# Changing a minibinder against a Yqey-like protein

The starting design was a 65-residue minibinder that laid two helices across a largely helical face of its target, a Yqey-like protein from Actinomycetes. All structures here were modelled, and all binding outcomes were predicted from them rather than measured.

Target: MRESLRDDLRVALRSRDRVAITALRSALAAIDNAEAIPLDGPVAGSEHVAGAAVGLGSAEAERRLLTEEDLRSILEQEIRERRVAAAEYERHGRDDRAQRLRAEADILSQHLSPPR

Starting design: SKEERDRITSATLEAFFEALDAIDDKISALLKEGGEEADILIDEYWDLRTAVVRGQLNFAREVSQ

On the binder's first helix, Leu13 nestled against the target's Glu88, Tyr89 and His92, while Glu14, Asp21 and Asp24 paired with target arginines. On its second, Trp46 lay across target Arg18, Ile21, Thr22 and Arg25, while the binder's Arg54 and Arg61 faced an acidic patch. Each new design was compared with its parent, the best design so far.

Design 1. R61V and S64N replaced an arginine salt-bridged to target Glu81 and a serine resting on target Glu88. Binding-wise, the variant was predicted to be about unchanged, so the parent stayed. Both new side chains touched target Val84, the valine also met Glu81, and the asparagine hydrogen-bonded to Glu88, perhaps offsetting the lost charge pair.

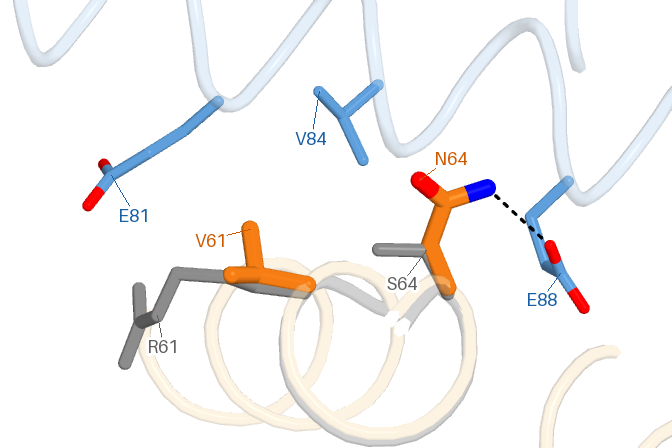
R61V and S64N beside target Glu81, Val84 and Glu88, with old side chains gray, new ones orange and target residues blue. Throughout, dashed lines are the polar contacts of just the one model drawn; the text goes by what most predictions agree on, which may be fewer bonds.

Design 2. D24E lengthened an acid paired with target Arg18, and R61P replaced the partner of target Glu81. Predicted affinity was far lower than the parent's. The binder could not be placed reliably. Proline disrupts helical hydrogen bonding, making it a plausible cause, though the changes were not separated.

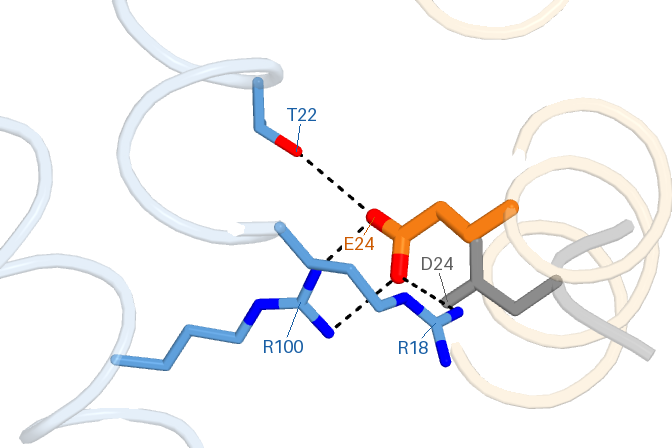
D24E with target Arg18, Thr22 and Arg100.

Design 3. D21E and R61L altered residues salt-bridged to target Arg100 and Glu81, respectively. The computed consequence was preserved binding, and the parent stayed. The glutamate only grazed Arg100 and the leucine only brushed target Val84, suggesting that neither bridge was essential.

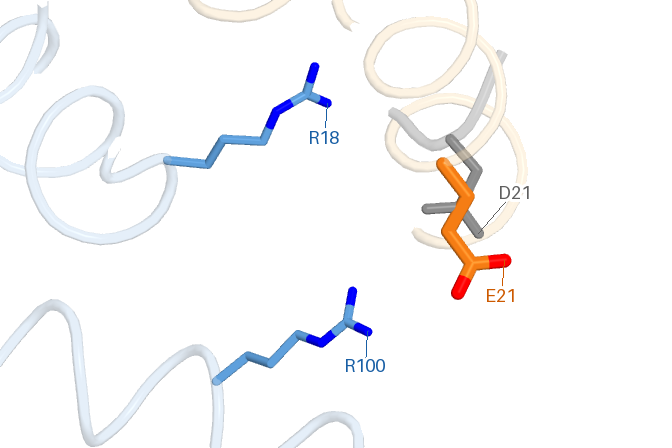
D21E with target Arg18 and Arg100.

Design 4. F17Q replaced a ring lying against target Tyr89, Arg97, Arg100 and Leu101, while S64F enlarged the serine on target Glu88. With these engineered in, the target was expected to find the binder a far looser partner. No dependable arrangement emerged, so contacts could not show which change mattered.

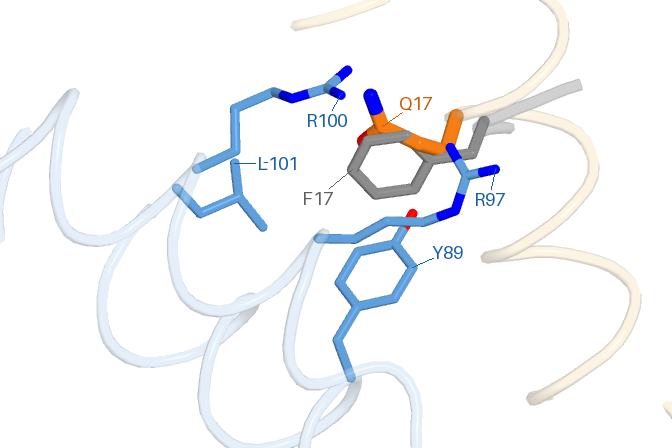
F17Q with target Tyr89, Arg97, Arg100 and Leu101.

Design 5. F17A trimmed that same ring to a methyl group, and R61K exchanged the arginine facing target Glu81 for lysine. Binding-wise, the variant was predicted to be improved, and it became the parent. The alanine touched target Arg97 and made a backbone hydrogen bond to it, while the lysine skimmed target Gln77 and Val84. Arg97 switched its salt bridge from binder Glu14 to Asp21, and binder Arg49 no longer sat close to target Arg100. Removing bulk may have let these arginines settle more comfortably, although the lysine could also have contributed.

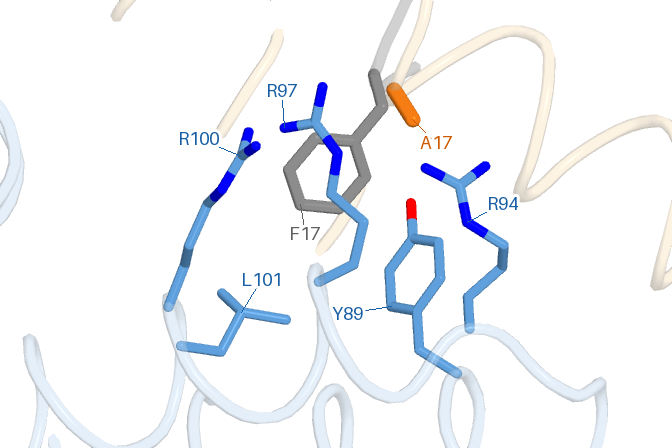
F17A with target Tyr89, Arg94, Arg97, Arg100 and Leu101.

Design 6. A17W and D24W put tryptophans in place of the alanine on target Arg97 and the aspartate paired with target Arg18. Modelled affinity fell far below the parent's. The binder's placement was uncertain, possibly because one or both large rings crowded the interface.

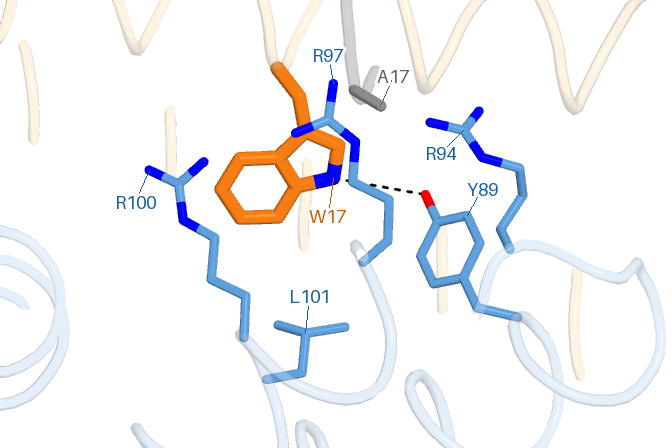
A17W with target Tyr89, Arg94, Arg97, Arg100 and Leu101.

Design 7. F16V shrank a residue that hardly reached target Tyr89, and R54N replaced the arginine bridging target Glu78 and Glu81. The predicted consequence was greatly weakened binding. The valine still grazed Tyr89, while the asparagine made no lasting contact. The lost bridges need not have been the cause: valine and asparagine both suit helices poorly, and the phenylalanine may have supported the binder's own fold.

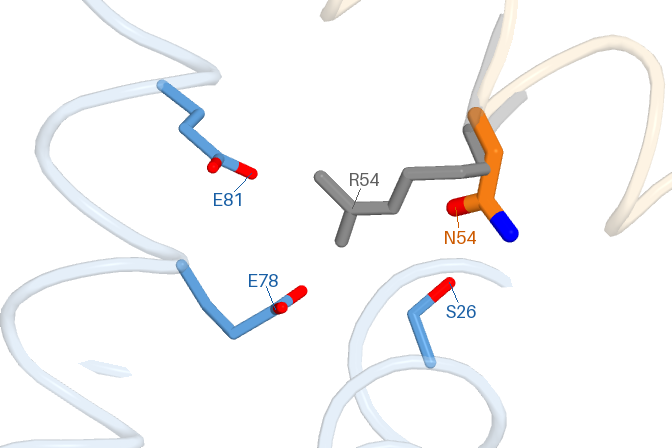
R54N with target Ser26, Glu78 and Glu81.

Design 8. L31R changed a leucine with no consistent target contact, and V53S a valine that brushed target Thr22 and Arg82. With both built in, the target was expected to find a tighter partner, and this became the parent. The arginine made no stable contact, and the serine only skimmed Arg82. Elsewhere, binder Ala17 gained packing against target Tyr89 and binder Trp46 against Thr22, while salt bridges to target Arg18 and Arg25 were lost. These contacts did not clearly explain the gain.

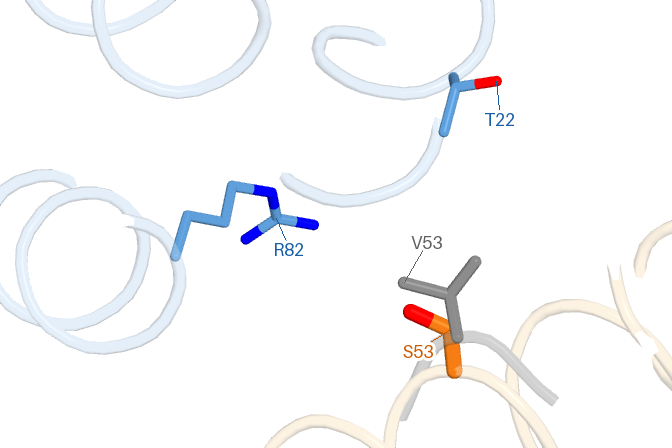
V53S with target Thr22 and Arg82.

Design 9. S10Q lengthened a serine on target His92, and A60Y enlarged an alanine tucked against target Ala85 and Glu88. Binding-wise, the variant was predicted to be severely impaired. No trustworthy complex was found. Tyrosine may not have fitted where the helices approached so closely, though the glutamine could share responsibility.

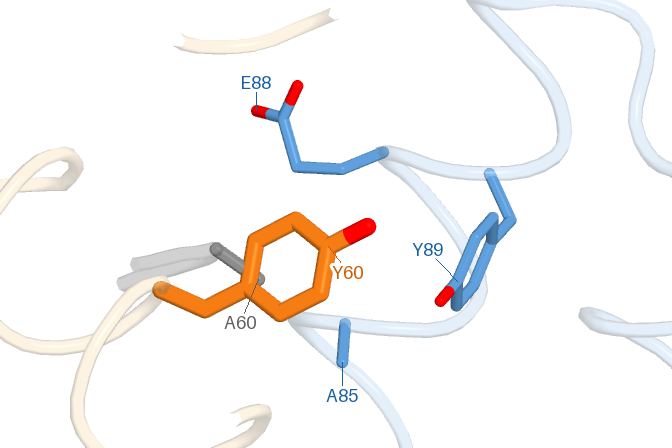
A60Y with target Ala85, Glu88 and Tyr89.

Design 10. L13F and L57D replaced two leucines, the first against target Glu88, Tyr89 and His92, the second against target Glu81 and Arg82. Computed affinity was far lower than the parent's. The phenylalanine kept the same neighbours, but the aspartate lost Arg82 and put a negative charge beside Glu81. Repulsion was a likely contributor, and the ring may also have fitted less well.

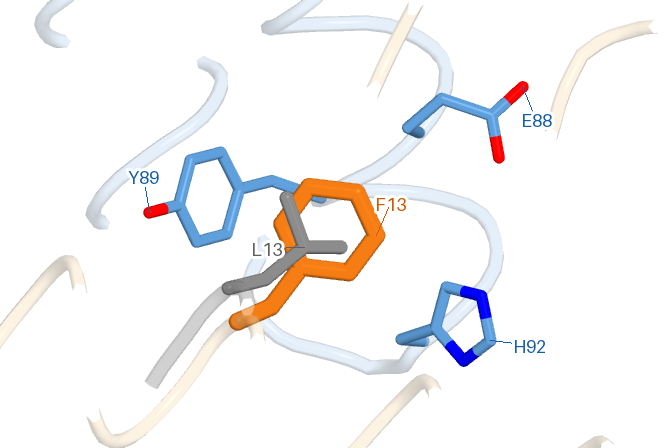
L13F with target Glu88, Tyr89 and His92.

Design 11. D24S and R49Y changed residues that now only grazed target Arg18 and Thr22, respectively. The predicted consequence was preserved binding, and neither was kept. The serine hydrogen-bonded to Arg18 and the tyrosine leaned on Thr22. Binder Ser28 lost its own bond to Arg18, however, and binder Ala17 left target Tyr89, so gains and losses may have cancelled.

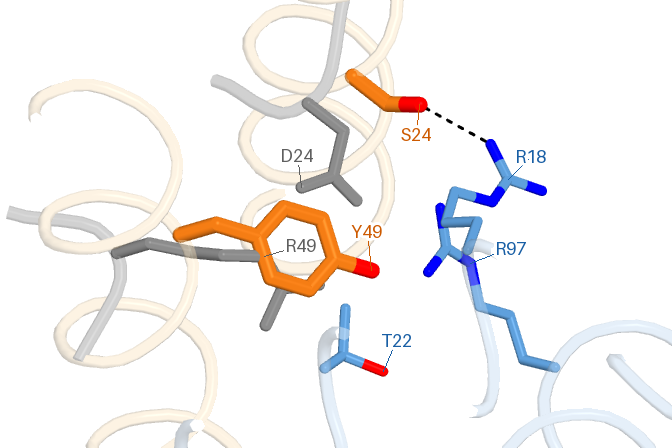
D24S and R49Y with target Arg18, Thr22 and Arg97.

Design 12. A17P replaced the alanine against target Tyr89 and Arg97, and D25A removed an acid paired with target Arg18. Given these changes, the target was expected to find a much looser partner. The proline kept both neighbours, but the new alanine made no lasting contact. A distorted first helix, the missing bridge, or both could account for this.

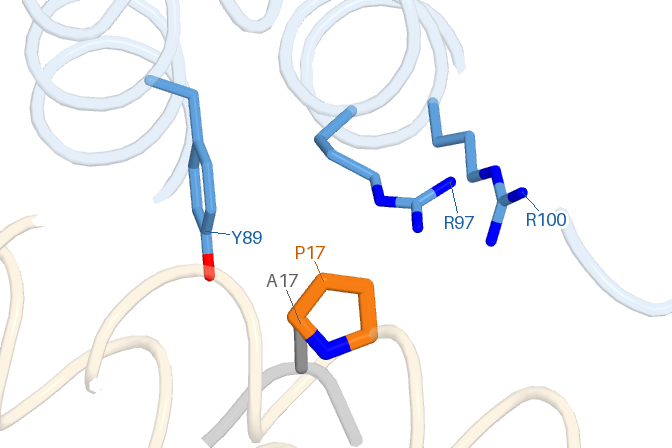
A17P with target Tyr89, Arg97 and Arg100.

Design 13. R31E reversed the charge of a residue without a regular target partner, and R49Y again replaced the arginine skimming target Thr22. Binding-wise, the variant was modelled as about unchanged, and the parent stayed. The glutamate touched target Arg16 and paired with Arg18, while the tyrosine rested on Thr22 and hydrogen-bonded to target Arg97 and Arg100. Binder Asp21 lost its bridge to Arg100, so the new contacts may have partly just replaced old ones.

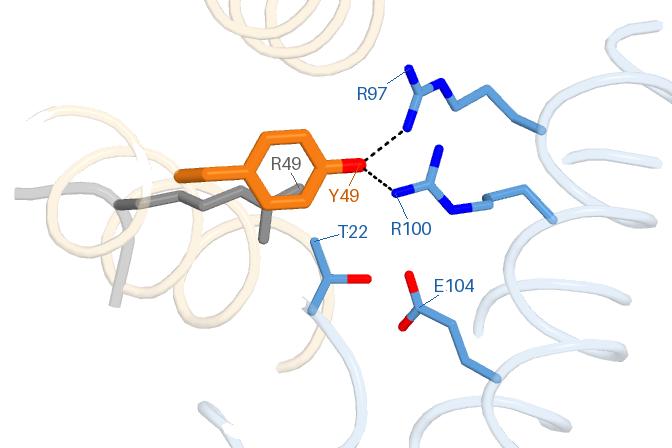
R49Y with target Thr22, Arg97, Arg100 and Glu104.

Design 14. L13V shortened the leucine against target Glu88, Tyr89 and His92, alongside R49Y near target Thr22. Predicted affinity was far below the parent's. The valine no longer reached Glu88, while the tyrosine met Thr22 and hydrogen-bonded to target Arg97. Since R49Y had been tolerated twice in other pairings, the shorter, beta-branched valine was the likelier cause.

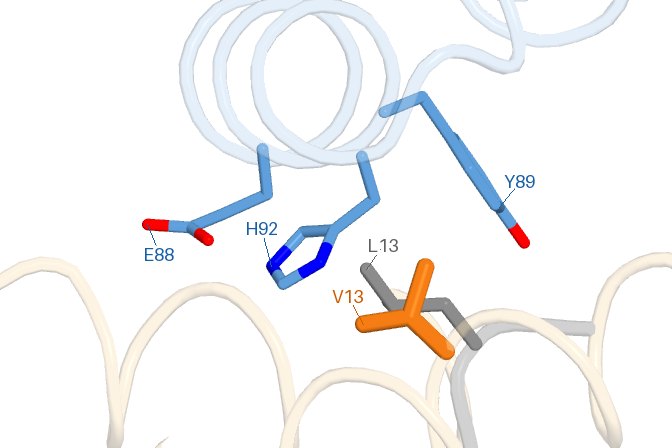
L13V with target Glu88, Tyr89 and His92.

Design 15. D6L replaced an aspartate brushing target Arg91 and His92, and R54A removed the arginine bridging target Glu78 and Glu81. The computed consequence was preserved binding, leaving the parent in place. The leucine settled on His92, and the alanine lost touch with the target. Either the bridges were dispensable or the new packing compensated, which cast more suspicion on F16V in design 7.

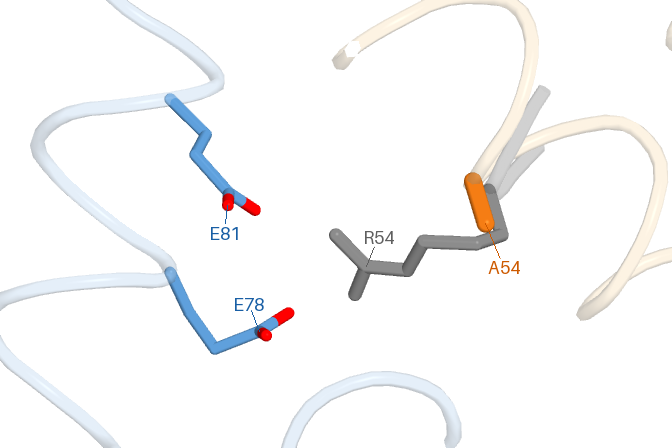
R54A with target Glu78 and Glu81.

Design 16. D43E lengthened an acid paired with target Arg25, and T50D replaced a threonine that scarcely reached target Ala29. With these engineered in, the target was expected to find a tighter partner, and both were kept. Binder Glu43, Asp50 and Asp47 all now formed salt bridges with Arg25. Spaced about one helical turn apart, the acids probably cradled its positive charge, though neither change was tested alone.

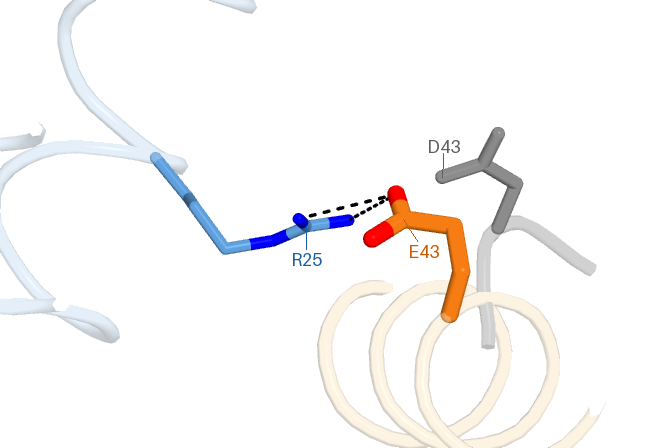
D43E with target Arg25.

Design 16 was the best overall, carrying F17A, L31R, D43E, T50D, V53S and R61K. It was predicted to bind far better than the starting design, with a confidently modelled interface.

Final design: SKEERDRITSATLEAFAEALDAIDDKISALRKEGGEEADILIEEYWDLRDAVSRGQLNFAKEVSQ

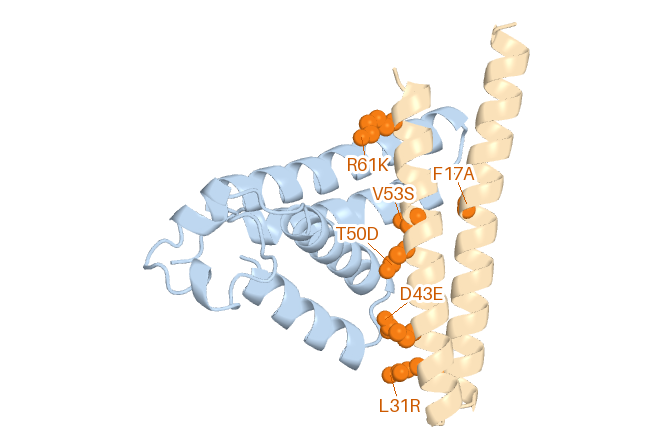
The final complex, with the target pale blue, the binder pale orange and side chains that differ from the start as orange spheres.

The predictions favored a binder that met this target's arginines with acids: positions 43, 47 and 50 around target Arg25, position 14 beside target Arg94, and position 21 beside target Arg97 and Arg100. Packing came from binder Leu13 against target Glu88, Tyr89 and His92, binder Trp46 against target Arg18, Ile21 and Arg25, and binder Leu57 against target Arg82. Alanine suited binder positions 17 and 60, while 24, 49 and 61 accepted some variety.

Because changes came in pairs, the cautions are inferences. The predictions disfavored proline within the binder's helices, tryptophan or glutamine at 17, a large ring at 60, an acid at 57 beside target Glu81, and substitutes for the binder's Leu13 or Phe16.